# Shaping a nanobody against a SWI5 homolog

The starting design was a 126-residue nanobody, a single antibody domain with three binding loops called CDR1, CDR2 and CDR3. In the model it had no well-defined position on its target, the DNA repair protein SWI5 homolog from Baetidae. All effects on binding described here, like the structures behind them, were computed and not measured.

Target sequence, possibly one domain of the protein: MSDSGRRLEELRSEEARLEAEERALRALVAEQTDERTNAILKKQHIDALHEYNEVKDAAQVVLGVLANHEQLTIKQMHLKYQLPTKGD

Starting nanobody: EVQLVESGGGLVQAGDSLRLSCTASGRTSSIRPTAWFRQAPGKEREFVSVIHPKYSITDYADSVRGRFSISADSAKNTVYLQMNSLKPEDTAVYYCAVPGPGAYYDALGPYAYDHWGQGTQVTVSS

In silico complex, binder last:
Amino acid sequence: MSDSGRRLEELRSEEARLEAEERALRALVAEQTDERTNAILKKQHIDALHEYNEVKDAAQVVLGVLANHEQLTIKQMHLKYQLPTKGD
Amino acid sequence: EVQLVESGGGLVQAGDSLRLSCTASGRTSSIRPTAWFRQAPGKEREFVSVIHPKYSITDYADSVRGRFSISADSAKNTVYLQMNSLKPEDTAVYYCAVPGPGAYYDALGPYAYDHWGQGTQVTVSS
Repeated sequence: MSDSGRRLEELRSEEARLEAEERALRALVAEQTDERTNAILKKQHIDALHEYNEVKDAAQVVLGVLANHEQLTIKQMHLKYQLPTKGD
Repeated sequence: EVQLVESGGGLVQAGDSLRLSCTASGRTSSIRPTAWFRQAPGKEREFVSVIHPKYSITDYADSVRGRFSISADSAKNTVYLQMNSLKPEDTAVYYCAVPGPGAYYDALGPYAYDHWGQGTQVTVSS
């Protein structure tokens, strides 16, 4: 497995972990009625969302690098690495 | 709203070096990749280099690989493009860019980017 391919797998694994964390925090924020606790949870949720977006951005850069290096379209790369698509 | 300002362009001789800077200001809530593109007269913008500073991920167009080096100083919200062994073919307006919000994009293509600087002219004479 190439260094860039290994890097992509690592970033995608971290992305999945952060997505689950963001989802869990979002649910806790929706259920909490105590004002102080709710403010703490909202901060944690915002931080998790920022980290999730940063990892996703990094994964997209690596994906672009791999597509260019392997001379494949982004769609072909999504199929090869079993990545989510947005209708491309 | 993020604002990008390029600086460091100028007129140089073939074989010279030049360092461009791209400084981000305004409201930024997360670290985003920063790319350099260039546009020569009568041509489309073309990818030059990209960096994601947090993860130390970089890439370069084949035409500049080995001659250009991209780096970042996150404390100053600044990305640098060190351009060595400049050729007349490198003459262009150089733009830095940051991608817009979105999940999936071609990070080496210009359409992934919706925040652009005003550009800085680099001219390399023979």

Residues are numbered sequentially along each chain, not by an antibody convention. Each variant was built from the running best and compared with it.

## The CDR1 and CDR3 loops

R32A, in CDR1, weakened predicted binding relative to the starting design. The substitution cut a long, positively charged side chain down to a methyl group. Neither design could be placed reliably on the target, so no particular contact explained the loss. The binder kept Arg32.

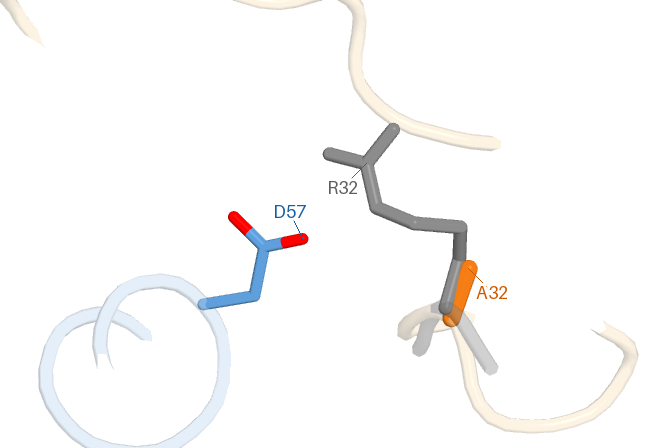
R32A near target Asp57, with the old side chain in gray, the new one in orange and the target in blue. Throughout, dashed lines are the polar contacts of just the one model drawn; the text follows the consensus of the predictions, so the two can differ.

The variant combining Y105R and L108I in CDR3 scored below the starting design. It exchanged an aromatic ring for a positive charge and moved the branch point of a hydrophobic side chain. Its placement remained uncertain, and the effects of the two substitutions could not be separated.

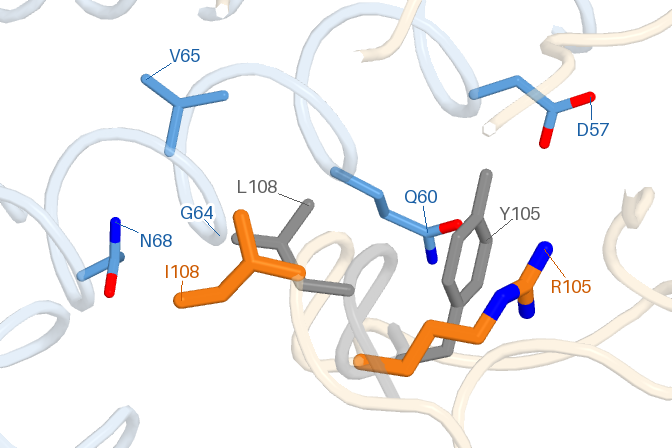
Y105R and L108I, with target Asp57, Gln60, Gly64, Val65 and Asn68.

With A107Y, also in CDR3, predicted binding was weaker. A bulky phenol ring took the place of a small side chain, but without a dependable pose there were no contacts to interpret. The starting design remained the running best.

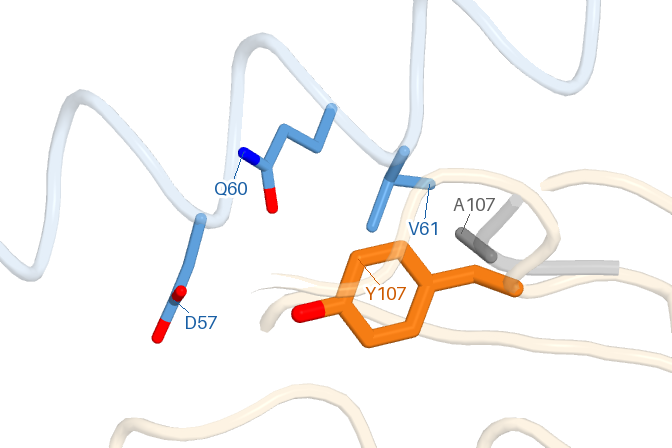
A107Y beside target Asp57, Gln60 and Val61.

P33M in CDR1 and L108R in CDR3 together strengthened predicted binding, and this variant became the running best. The nanobody now had a defined pose, in which its Met33 lay against target Asp57 and Val61 while its Arg108 grazed target Gly64 and Asn68. Flexible methionine may have fitted the helical surface better than rigid proline, and arginine may have suited a polar edge better than leucine. Neither substitution was tested alone, so the credit belonged to the pair.

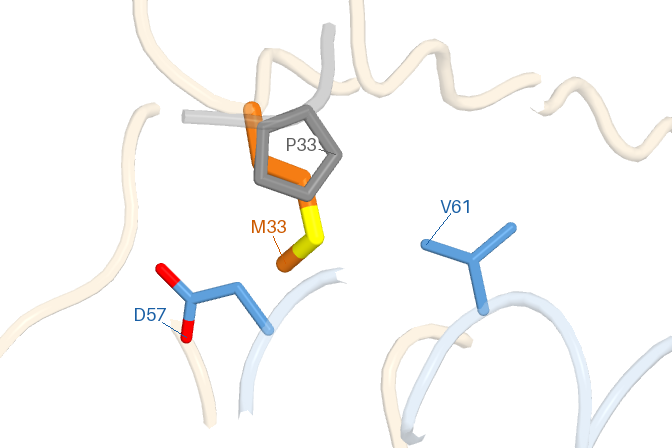
P33M with target Asp57 and Val61.

A107L scored below this new running best. The binder's Ala107 had rested against target Gln60 and Val61, and with leucine there the model no longer settled on a pose. A likely reading was that the space against this helix admitted a methyl group but little more.

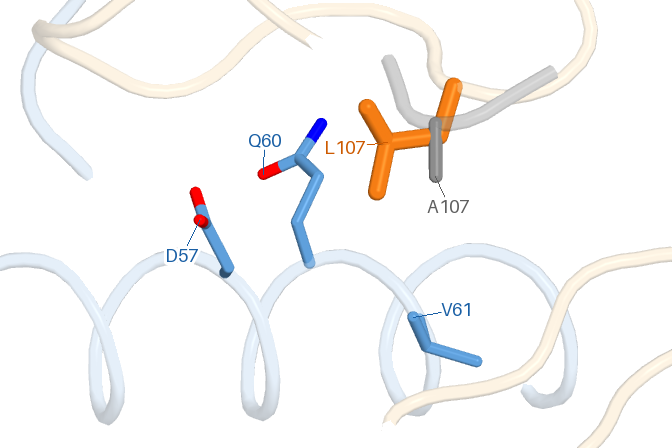
A107L alongside target Asp57, Gln60 and Val61.

## CDR2 and its neighbors along the target helices

Pairing M33N in CDR1 with D59M in CDR2 gave weaker predicted binding. The binder's Asn33 stayed against target Asp57 and hydrogen-bonded to its backbone, but lacked methionine's contact with Val61. Binder Met59 touched target Gly64 as well as Val65, which aspartate had already reached.

Elsewhere, binder Lys54 gained a salt bridge to target Glu54, and binder Arg108 met target Ile74. However, binder His52 lost its hydrogen bond to Glu54, and binder Ile57 came away from target Arg7 and Ala58. The losses apparently outweighed the gains, although neither substitution could be singled out. Both were dropped.

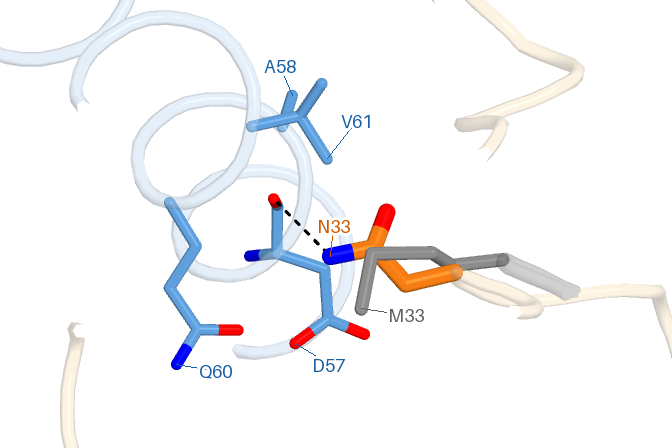
M33N with target Asp57, Ala58, Gln60 and Val61.

Y105W, in CDR3, left predicted binding about the same and was not kept. The binder's Tyr105 had only brushed target Gln60 and Leu63, whereas Trp105 formed a backbone hydrogen bond with Gln60. An extra hydrogen bond need not help, since polar groups must give up bonds to water to form it.

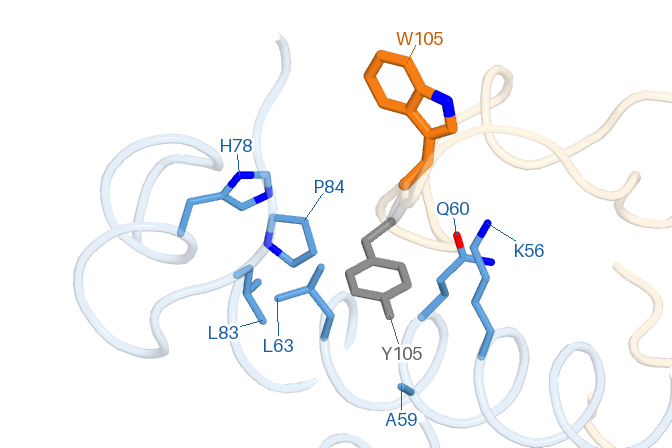
Y105W among target residues including Gln60, Leu63, His78 and Pro84.

The CDR3 substitution G100L scored above the running best and was carried forward. Glycine had made no lasting contact, and leucine only skimmed target Asp57. New packing appeared at other positions, between binder His52 and target Glu54, binder Tyr55 and target Val55, and binder Pro101 and target Asn53. Because leucine allows fewer backbone conformations than glycine, it may have acted indirectly, steadying the loop and helping the nanobody settle.

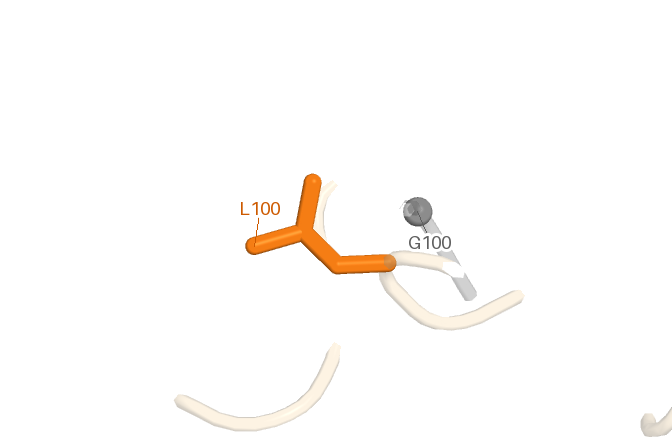
G100L, with no target residue near enough to be drawn.

T58M, in CDR2, made no appreciable difference to predicted binding, so Thr58 stayed in the binder. Both threonine and methionine made only glancing contact with target Val61 and Val65. The longer side chain found nothing more to hold, suggesting that this position lay at the margin of the interface.

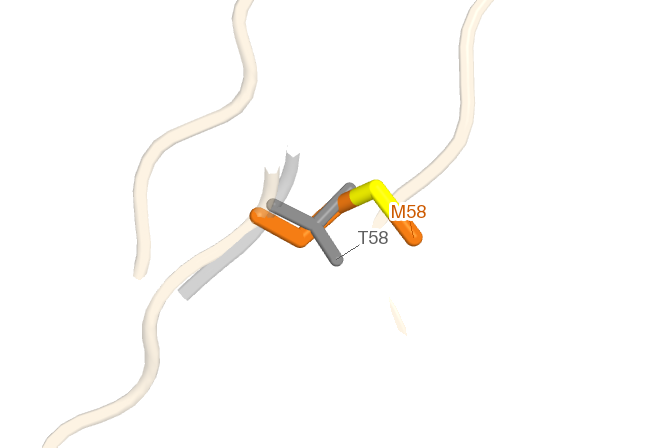
T58M, with no target residue within drawing distance.

At the neighboring position, I57V made predicted binding stronger and became part of the running best. The binder's Val57 nestled against target Arg7, Ala58, Val61 and Val62, just as isoleucine had, so the contacts did not explain the gain. Possibly a side chain with the same branching and one fewer carbon fitted this largely hydrophobic patch with less strain.

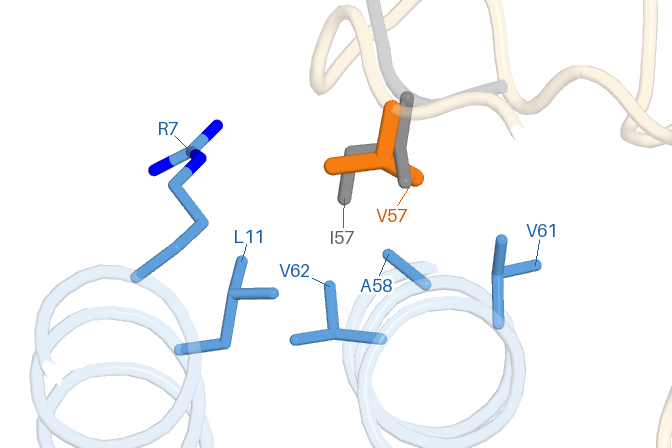
I57V amid target Arg7, Leu11, Ala58, Val61 and Val62.

The Y55F variant, also altered in CDR2, scored below the running best. Either ring lay against target Leu11, Glu54, Val55 and Ala58, and the backbone hydrogen bond with target Arg7 survived. No lost contact accounted for the result. Tyrosine's hydroxyl, the only group removed, may have suited a setting that included charged residues and water.

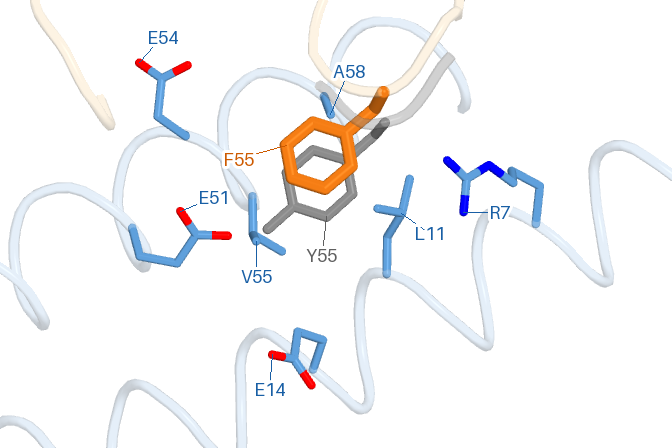
Y55F with target residues including Arg7, Leu11, Glu54, Val55 and Ala58.

## CDR3 around target Asp57 and Gln60

Y105S scored about level with the running best and was not adopted. By this stage the binder's Tyr105 leaned on target Gly87, while serine made only faint contact with target Gln60. With both tryptophan and serine tolerated, side-chain size at this position seemed to matter little in the designs where it was varied.

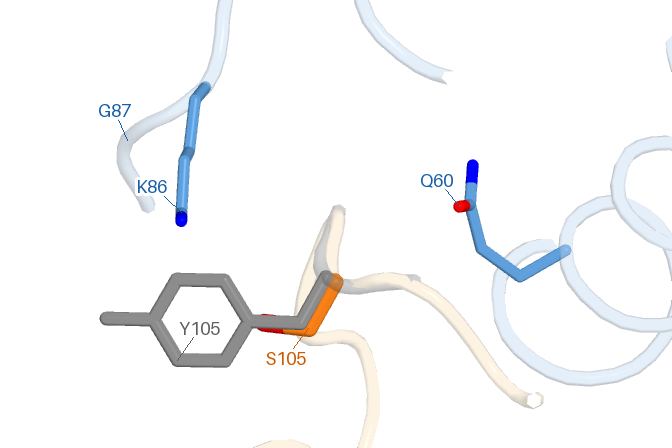
Y105S near target Gln60, Lys86 and Gly87.

Predicted binding weakened with A107I. Isoleucine preserved alanine's contacts with target Gln60 and Val61, but the binder's adjacent Arg108 lost its packing against target Asn68. The added bulk may have nudged this stretch of the loop outward. Tyrosine, leucine and isoleucine had each fared worse than alanine, consistent with a position that had little room.

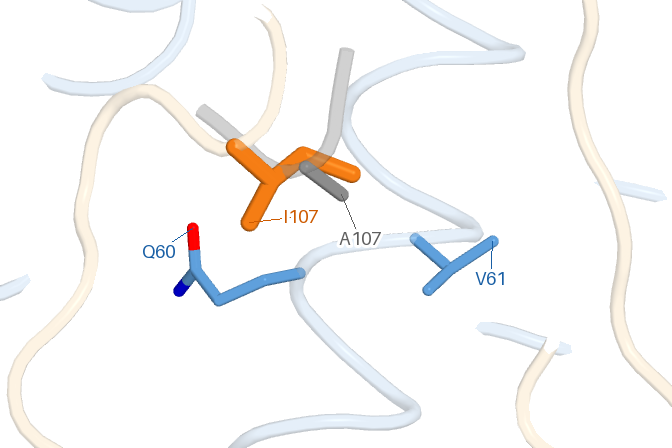
A107I next to target Gln60 and Val61.

The variant carrying P99H and G102W scored far below the running best. Beforehand, binder Pro99 had lightly touched target Asp57, and binder Gly102 had made backbone hydrogen bonds with target Lys56 and Asp57. Afterward, the nanobody could not be positioned with confidence. Tryptophan may have blocked the close approach that glycine allowed, or losing proline may have changed the loop's shape. This variant could not distinguish the two explanations.

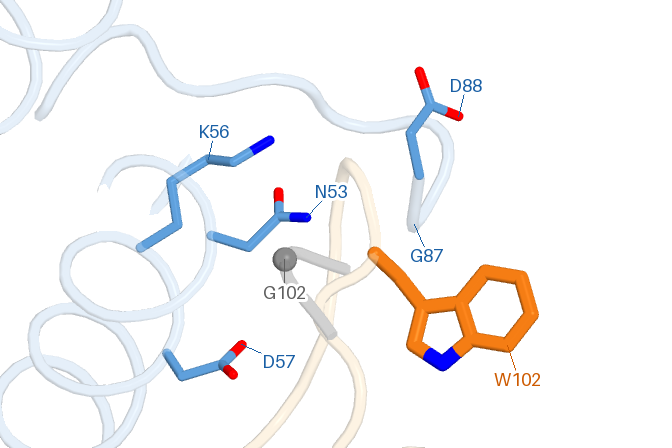
G102W with target Asn53, Lys56, Asp57, Gly87 and Asp88, the variant overlaid on the earlier design's pose.

After Y104T, predicted binding was essentially unchanged, and the running best stood. The binder's Tyr104 had hydrogen-bonded to target Glu15 and lain against Lys56, His78 and Pro84. Threonine instead made backbone and side-chain hydrogen bonds with target Asp57 and packed against Gln60, which lost its contact with binder Ala107. One set of interactions appeared to have been traded for another of similar worth.

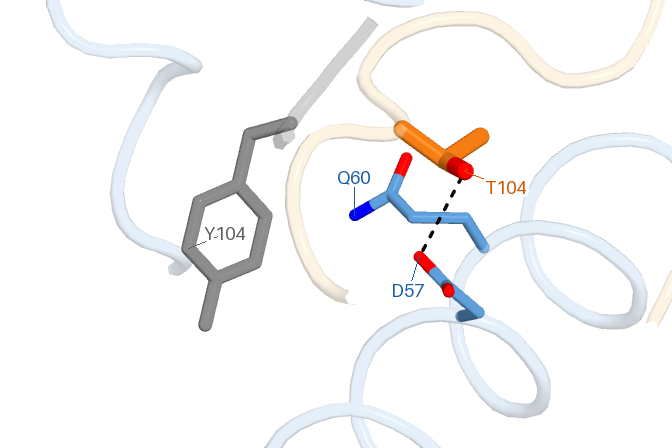
Y104T with target Asp57 and Gln60, the old binder overlaid on the new pose.

Y104V produced stronger predicted binding and was kept. Valine gave up the same tyrosine contacts, formed a backbone hydrogen bond with target Asp57, and sat against both Asp57 and Gln60. Binder Ala107 again lost Gln60, but this time binder Tyr105 gained packing against target Ile74 and His78. Valine and threonine have nearly the same shape, so shrinking the side chain was apparently not enough. A methyl in place of the hydroxyl may have packed better and helped seat the neighboring tyrosine.

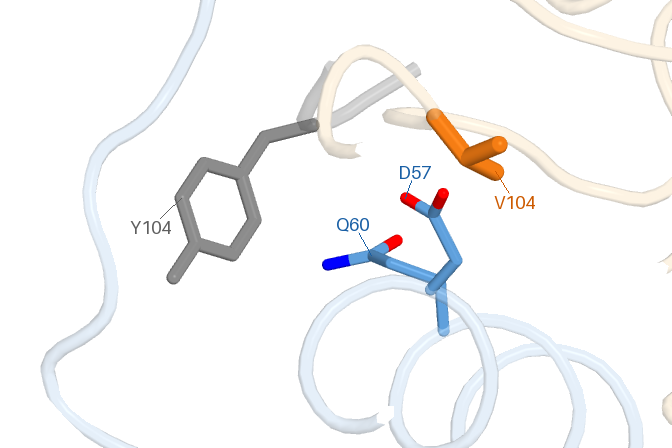
Y104V with target Asp57 and Gln60, the old binder superimposed on the new pose.

## The assembled interface

The best design overall carried P33M, I57V, G100L, Y104V and L108R. It scored far above the starting design, and its interface was predicted with confidence.

Final nanobody: EVQLVESGGGLVQAGDSLRLSCTASGRTSSIRMTAWFRQAPGKEREFVSVIHPKYSVTDYADSVRGRFSISADSAKNTVYLQMNSLKPEDTAVYYCAVPLPGAVYDARGPYAYDHWGQGTQVTVSS

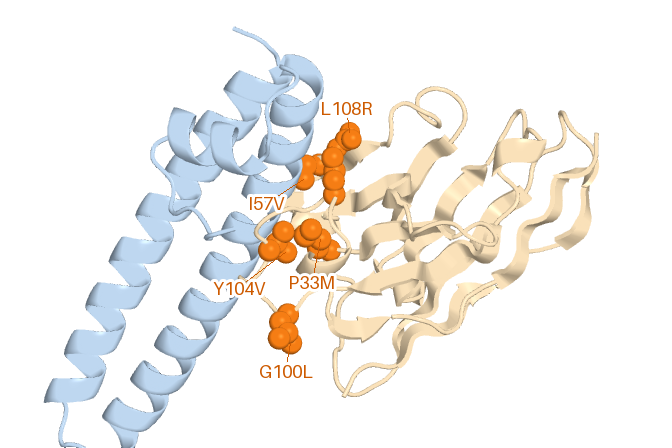
The whole final complex, with the target in pale blue, the binder in pale orange and side chains that differ from the start as orange spheres.

The predictions favored a binder that covered the target's helical face from Asn53 to Asn68. Its hydrophobic center, Val61, was met by modest nonpolar side chains at binder Met33, Val50, Val57 and Ala107. Valine was preferred to isoleucine at binder position 57, and tyrosine to phenylalanine at position 55, where the ring lay against target Leu11, Val55 and Ala58.

Polar contacts flanked this center. On one side, target Glu54 formed a salt bridge with binder Arg32 and hydrogen bonds with binder His52. On the other, target Asn68 was hydrogen-bonded by binder Arg108 and framework Asp62. CDR3 held target Asp57 through backbone hydrogen bonds at Gly102 and Val104, with a compact nonpolar residue favored at 104 and leucine favored over glycine at 100. Binder Tyr105 extended the interface to target Ile74, His78, Thr85 and Lys86, although it was never varied in that arrangement.

The predictions argued against enlarging binder Ala107, trimming Arg32 to alanine or removing the hydroxyl of Tyr55. From paired substitutions, they also disfavored M33N with D59M and, most sharply, P99H with G102W. Overall, they favored compact hydrophobic groups against the middle of the helix, polar partners toward either end, and a CDR3 free of bulk where its backbone approached the target.